# Designing a helical minibinder against LrpC

A tyrosine, set on a strand beside a leucine-rich helix, offers a binder both an aromatic ring to lean against and a hydroxyl for hydrogen bonding. It belongs to the target, LrpC, an HTH-type transcriptional regulator from Bacillota. All structures and outcomes here are predicted by a model, and none comes from experiment.

Target sequence: MLDKTDMEILNLLTKNSRTRWQEIGDTVHLTGQAVKNRVERLEKSGIIETYTIKINPNKIDKKVTAFITIFMKTTEHLAFQKYIRNKPIIIEAHRISGDGCYILKAAASQDEILEFLDEILKYGNYKINLSIENIK

Starting binder sequence: GSERFERFVRRFDRLFERLRRENGVPPGQVSESLRRQVAHNGYLLFSAAANAGDSRLRRRLYRNLRRQILRLFR

Computed backbone of the complex, before any changes:
Amino acid sequence: MLDKTDMEILNLLTKNSRTRWQEIGDTVHLTGQAVKNRVERLEKSGIIETYTIKINPNKIDKKVTAFITIFMKTTEHLAFQKYIRNKPIIIEAHRISGDGCYILKAAASQDEILEFLDEILKYGNYKINLSIENIK
Amino acid sequence: GSERFERFVRRFDRLFERLRRENGVPPGQVSESLRRQVAHNGYLLFSAAANAGDSRLRRRLYRNLRRQILRLFR
Repeated sequence: MLDKTDMEILNLLTKNSRTRWQEIGDTVHLTGQAVKNRVERLEKSGIIETYTIKINPNKIDKKVTAFITIFMKTTEHLAFQKYIRNKPIIIEAHRISGDGCYILKAAASQDEILEFLDEILKYGNYKINLSIENIK
Repeated sequence: GSERFERFVRRFDRLFERLRRENGVPPGQVSESLRRQVAHNGYLLFSAAANAGDSRLRRRLYRNLRRQILRLFR
């Protein structure tokens, strides 16, 4: 399904999704229209799932980025997952291998993070780390 | 760095022991690794609150830290 050119297009869009079709075409040696046609196919097939933005939280408020590992002490995984899915401050959530059950990435004020930590204590223990610097 | 952490741990240990006794929990019931994890959680959150100078946030931190400790007893 994916050829080498499709992979190059995906890589370029991952770095900057606002790159113009003609600019991509110059890089991968296609016309802008040919790039557009490939991108539309990638969207229709679901290989490109969605387009979003990254926001620097520090520039819009006193936001902190935290990584929270949850060690579940109850069997209420479905309830916990439903809670996490509906929690806007959680921008990534993964069920992970090992004895840790989930790792979460949160971006919020210190108050919001602490309120969240209060709520999750009914599900289990947690380990928290604060992001010092975003490298990539 | 580590000196500030060690001072926090000593304060944390005093709180932990007071709560342990108040709740009738035998010494050693909570593993050292879990105790240290909660201490580390508190240190990071307390340091961030201290840097912000927010006394309300610090009070909420103490309540959360107490709750983390009490959870270890269950």

The 74-residue binder engages the target through its second and third helices. Helix 2 meets the strand carrying the tyrosine, Tyr126, while helix 3 follows the target helix bearing Leu114, Leu117, Leu121 and the acidic Asp111 and Asp118. Residues numbered above 100 are always the target's, and mutations are always in the binder. Each variant is built on and compared with the reference, the best design so far.

## The two binding helices

Leu45Gln makes the binder far less likely to bind, by the model. In the reference, this helix 2 leucine rests against the target's Leu117; with glutamine, the model cannot place the binder reliably. A polar amide probably suits this hydrophobic spot poorly.

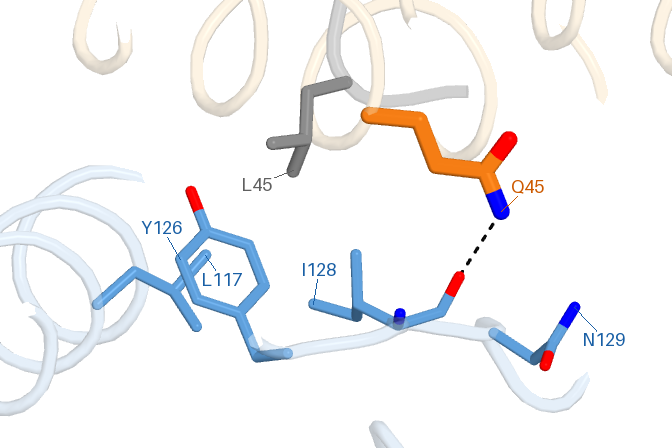
Leu45Gln near target Leu117, Tyr126 and Ile128, with the old side chain in gray, the new one in orange and target residues in blue. Dashes in these pictures mark polar contacts in a single prediction; only those that persist from model to model count as bonds in the text.

Arg56Gln, Leu57Ala, Leu61Ile and Arg67Asp together are expected to hurt greatly. In the reference, the binder's Arg56 and Arg67 form salt bridges with Asp111 and Asp118, while Leu57 contacts Gln110 and Leu61 grazes Leu114. The variant has no dependable binding geometry. Removing both positive charges and putting an acid near Asp118 is a plausible cause, though no mutation is tested alone.

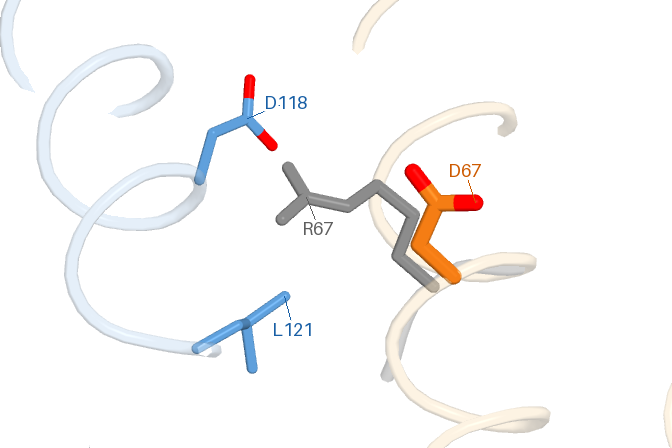
Arg67Asp near target Asp118 and Leu121, with the variant laid onto the reference's pose.

His40Glu is expected to help, and this variant becomes the reference. The helix 2 histidine only brushes Ile128 and Asn129, and the glutamate makes no lasting contact with the target, so the contacts do not explain the gain.

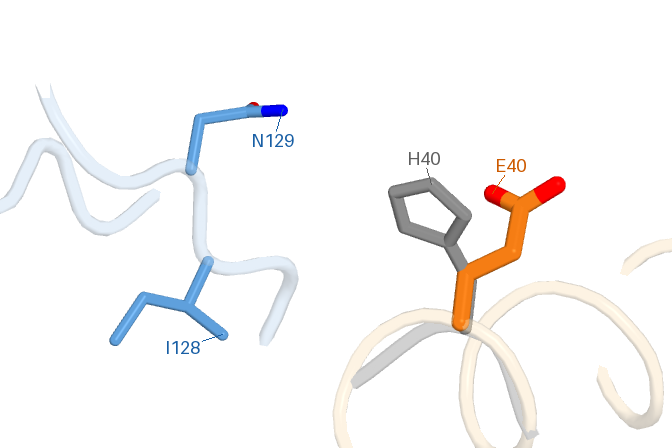
His40Glu beside target Ile128 and Asn129.

## Helix 3 along the target helix

With Gln68His, the model finds binding less likely. The binder's glutamine lies against Leu121 and Tyr126 and hydrogen-bonds to the tyrosine, whereas the histidine variant's position is uncertain. Histidine can form hydrogen bonds, but perhaps not with the geometry needed here.

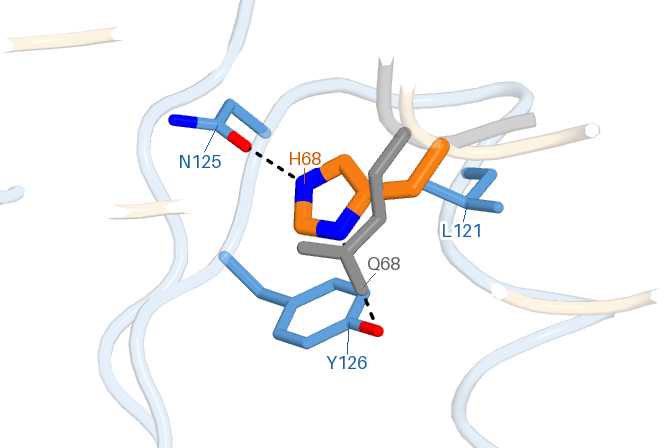
Gln68His with target Leu121, Asn125 and Tyr126.

Gln68Val is expected to hurt severely. No reliable complex emerges, possibly because the short, branched valine has neither glutamine's reach nor a polar group for Tyr126.

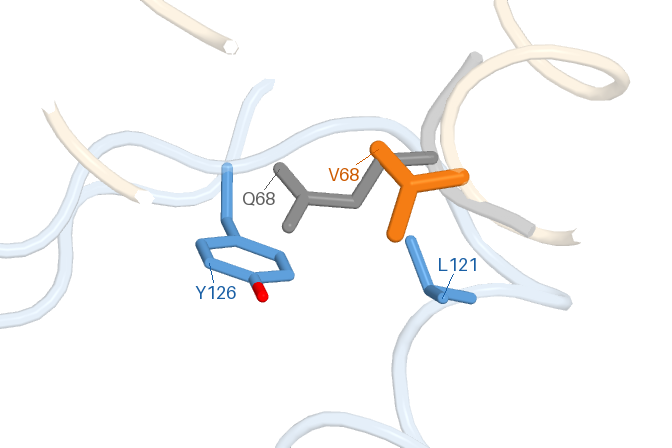
Gln68Val near target Leu121 and Tyr126, with the variant superimposed on the reference's pose.

Leu57Trp leaves the predicted chance of binding about the same, and the reference keeps leucine. Tryptophan retains the contacts with Gln110 and Asp111 and also reaches Leu114. There appears to be room for a large ring, but no clear reward for it.

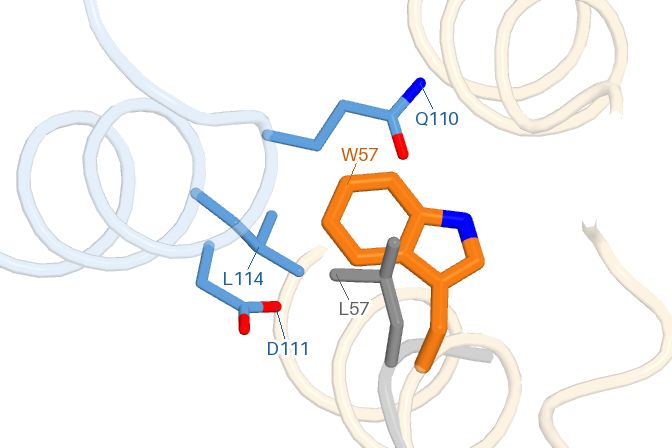
Leu57Trp against target Gln110, Asp111 and Leu114.

The Gln68Arg variant is much less likely to bind, by the model, which finds no convincing arrangement for it. Arginine has length and hydrogen-bond donors, but its charge may be unwelcome in glutamine's place between Leu121 and Tyr126.

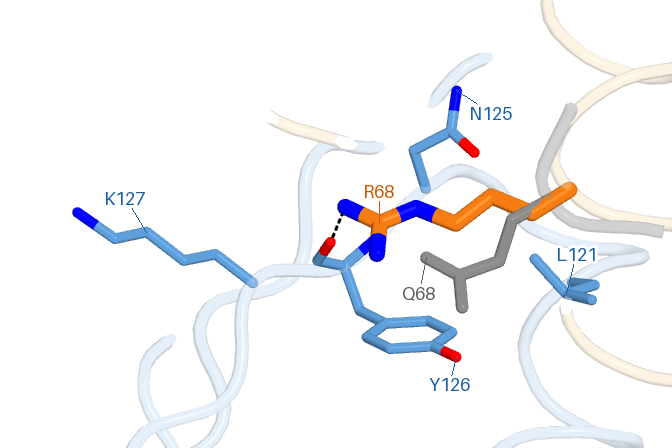
Gln68Arg among target Leu121, Asn125, Tyr126 and Lys127.

## The strand edge and the hydrophobic patch

Combining Asn41Tyr, Ala49Lys, Leu61Val and Asn64Ser is expected to hurt badly. In the reference, the binder's Asn41 hydrogen-bonds to the backbone of Tyr126 and Ile128, and Asn64 to Asp118 and Tyr126. Leu61 touches Leu114, and Ala49 skims Gln110. The variant cannot be placed with confidence. An asparagine amide can both donate and accept hydrogen bonds along a strand edge, so its replacement at 41 is one suspect among several.

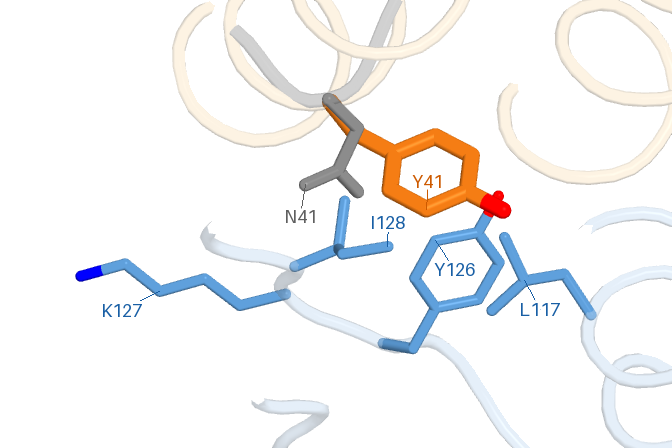
Asn41Tyr near target Tyr126, Lys127 and Ile128, with the variant laid onto the reference's pose.

A variant carrying Leu45Ile, Ala49Leu, Leu57Gln and Arg71Lys is also far less likely to bind, by the model. It alters the side chain facing Leu117 and Ile128, changes both positions near Gln110, and replaces the arginine that hydrogen-bonds to Leu121's backbone. With the resulting complex uncertain, the cause cannot be narrowed down.

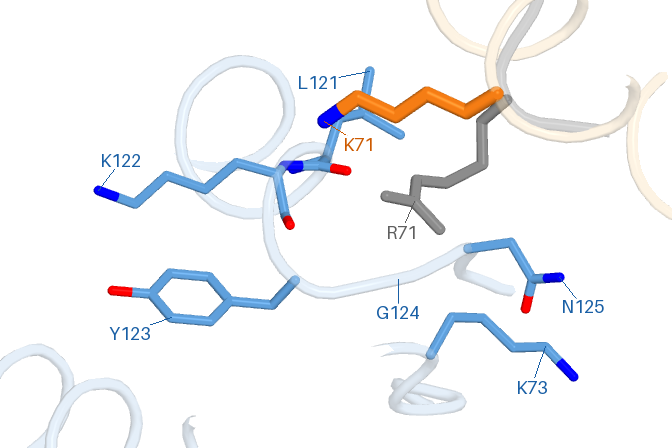
Arg71Lys near target Leu121, Gly124 and Asn125, with the variant superimposed on the reference's pose.

The set Leu45Asn, Ala48Asn, Asp54Thr and Arg71Met is expected to hurt heavily, and yields no trustworthy complex. Removing the binder's loop residue Asp54 should ease repulsion from Asp111. However, polar amides replace Leu45 and Ala48, the latter just within reach of Gln110 and Leu130, and methionine cannot reproduce arginine's hydrogen bond. These costs may outweigh any relief.

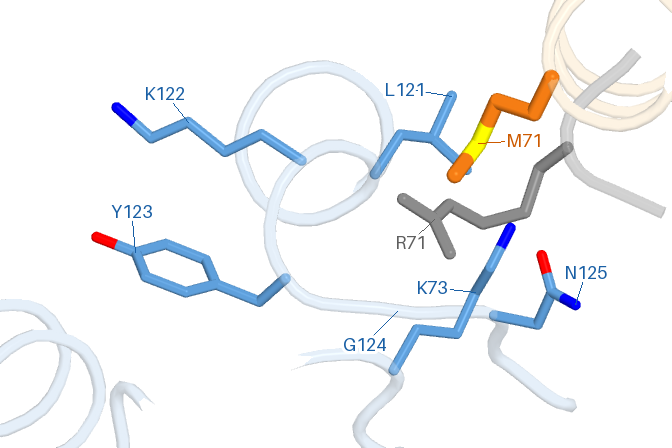
Arg71Met near target Leu121, Gly124 and Asn125.

Leu45Tyr, Ala48Leu, Leu61Glu and Gln68Glu together make binding much less likely in the model, leaving the binder's position unresolved. The helix 2 mutations add bulk near Leu117, Ile128 and Leu130, while those on helix 3 bring negative charge toward Leu114 and Leu121. Either crowding or buried charge could be responsible.

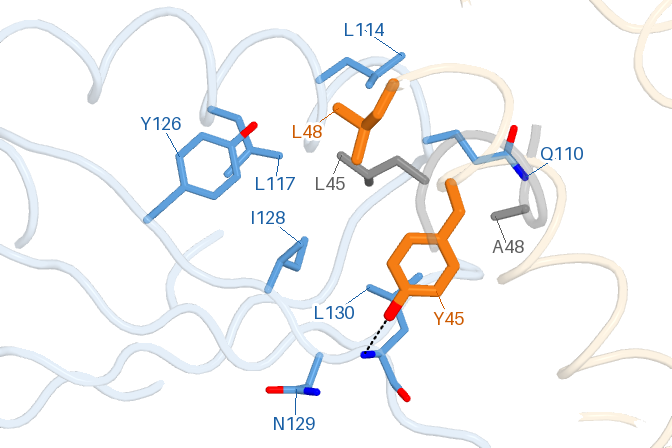
Leu45Tyr and Ala48Leu near target Gln110, Leu117, Ile128 and Leu130.

## The middle of the site and its rim

Asn64His is expected to help greatly, and the reference now carries it alongside Glu40. The helix 3 asparagine touches Leu114 and hydrogen-bonds to Asp118 and Tyr126. Histidine keeps these interactions and also lies against Leu117, Asp118, Leu121 and Tyr126. Its ring seems to fill the hydrophobic space while still satisfying the polar partners. Elsewhere, the backbone of the binder's Ala49 gains a hydrogen bond to Gln110, and Arg71 shifts from Gly124 and Asn125 toward Lys122.

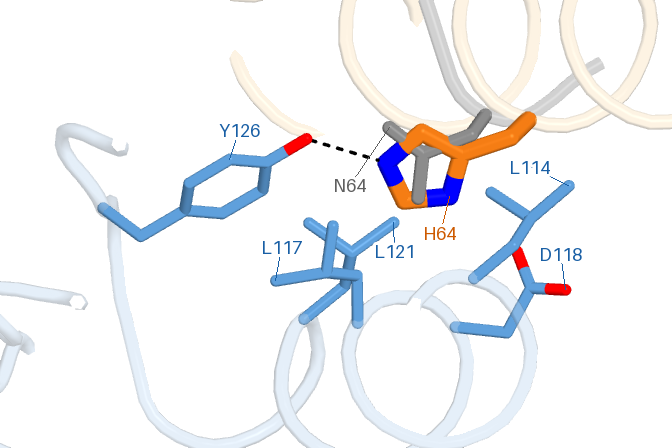
Asn64His among target Leu114, Leu117, Asp118, Leu121 and Tyr126.

With Leu44Met, Arg60Asn, Arg67Lys and Gln68Glu, the binder is far less likely to bind, by the model, and has no well-defined placement. The binder's Leu44 only grazes the strand, but Arg60 pairs with Asp111, Arg67 with Asp118, and Gln68 hydrogen-bonds to Tyr126. Trading a positive charge away and adding a negative one may work against this acidic helix, although the individual effects are unknown.

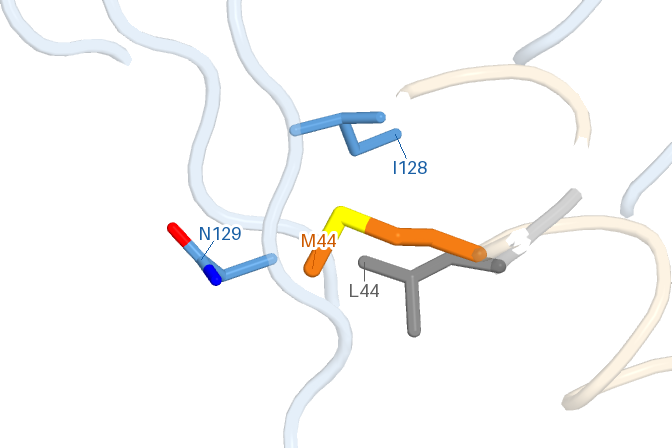
Leu44Met beside target Ile128 and Asn129.

Leu44Thr, Ser47Ala, Leu61Val and Arg71Ser jointly make binding more likely, by the model, and all enter the reference. Threonine settles against Ile128 and Leu130, which leucine only brushed. Valine keeps the Leu114 contact, and position 47 stays clear of the target. Serine gives up arginine's hydrogen bond and merely skims the target's Lys73 and Leu121.

Elsewhere on the binder, Leu34 reaches Asn125, Leu45 adds Leu114, Arg60 switches from Asp111 to Asp118, and Asp54 is no longer close to Asp111. The smaller side chains may let the helices seat differently, but no single mutation can take the credit.

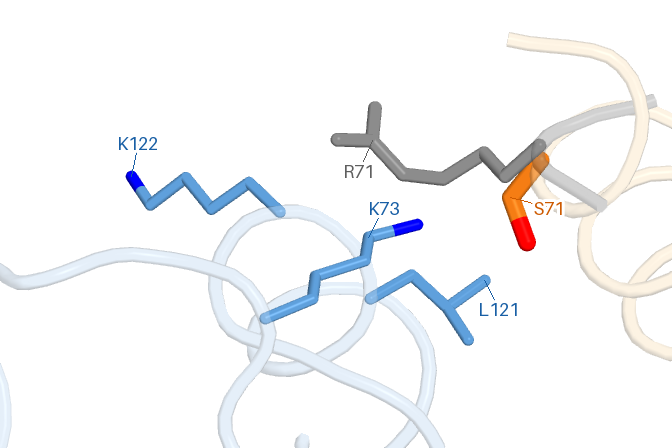
Arg71Ser near target Lys73, Leu121 and Lys122.

## Side chains facing the target helix

Leu45Val is expected to hurt. Leucine now spans the target's Leu114 and Leu117, whereas valine reaches only Leu114. Hydrophobic character alone seems insufficient without the right length.

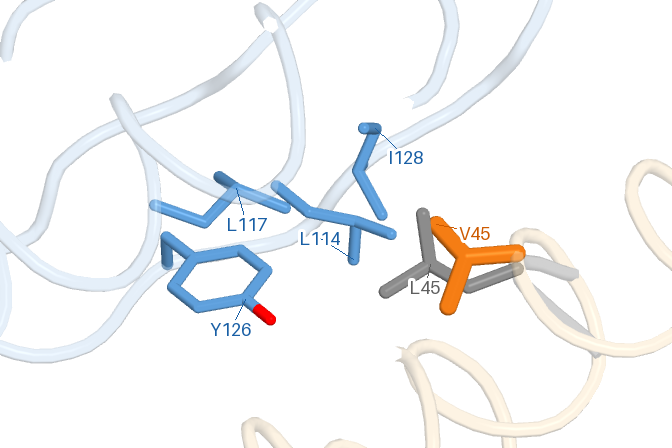
Leu45Val with target Leu114, Leu117, Tyr126 and Ile128.

The model rates Leu57Asn less likely to bind. Leucine rests against Gln110, but asparagine makes only glancing contact, and the binder's regained Arg60 salt bridge to Asp111 does not compensate. Given the tolerance for tryptophan, this position appears to need a sizeable nonpolar surface.

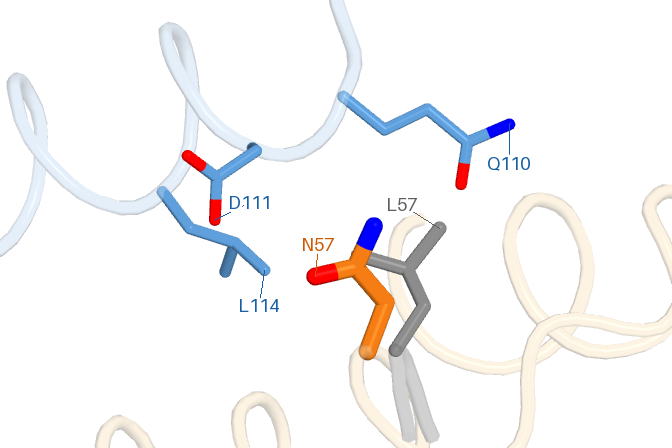
Leu57Asn near target Gln110, Asp111 and Leu114.

Leu45Arg is expected to hurt substantially. Arginine hydrogen-bonds to the side chain and backbone of Gln110 and touches Ile128, but abandons Leu114 and Leu117. The backbones of the binder's Ala48 and Ala49 also lose their bonds to Gln110. The new polar contacts apparently cannot repay these losses.

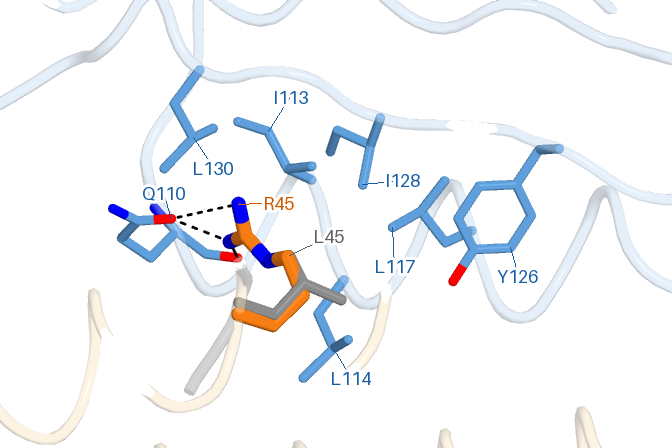
Leu45Arg among target Gln110, Leu114, Leu117 and Ile128.

Gln68Tyr leaves the binder about as likely to bind, by the model, so the reference keeps glutamine. Tyrosine preserves the contacts with Leu121 and Tyr126, adds Asn125, and hydrogen-bonds to Tyr126's backbone. A long, neutral side chain with a polar tip may be what matters, though histidine, valine and arginine were tested on an earlier reference.

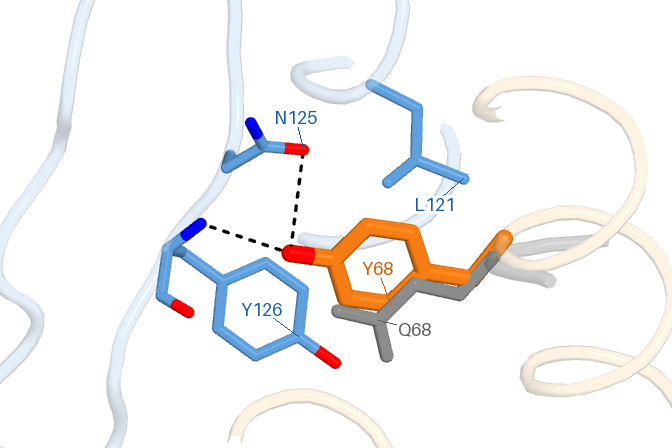
Gln68Tyr with target Leu121, Asn125 and Tyr126.

## The complete interface

The best design carries His40Glu, Leu44Thr, Ser47Ala, Leu61Val, Asn64His and Arg71Ser. By the model, it is far more likely to bind than the starting design, and its interface is predicted with confidence.

Final binder sequence: GSERFERFVRRFDRLFERLRRENGVPPGQVSESLRRQVAENGYTLFAAAANAGDSRLRRRVYRHLRRQILSLFR

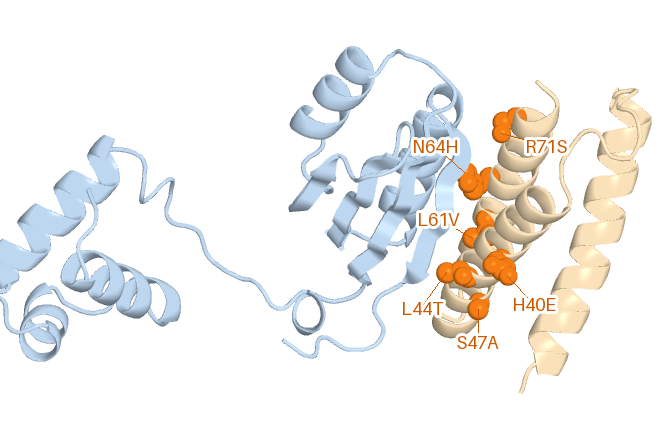
The final complex, with the target in pale blue, the binder in pale orange and side chains that differ from the start as orange spheres.

The predictions favor a binder that covers the target's Leu114, Leu117 and Leu121 while hydrogen-bonding to Tyr126 and Asp118. On the binder, the clearest preferences are leucine at 45 and histidine at 64, supported by glutamine or tyrosine at 68 and a large hydrophobic residue at 57. The best model also uses Asn41 to bond to the strand's backbone and arginines at 56, 60 and 67 to meet the aspartates, though none is tested alone. Smaller residues at 44, 61 and 71 are favored as part of a group.

The predictions argue against polar, charged or shorter side chains at 45, a small polar one at 57, and valine, histidine or arginine at 68. More tentatively, they discourage stripping positive charge from the face that meets Asp111 and Asp118.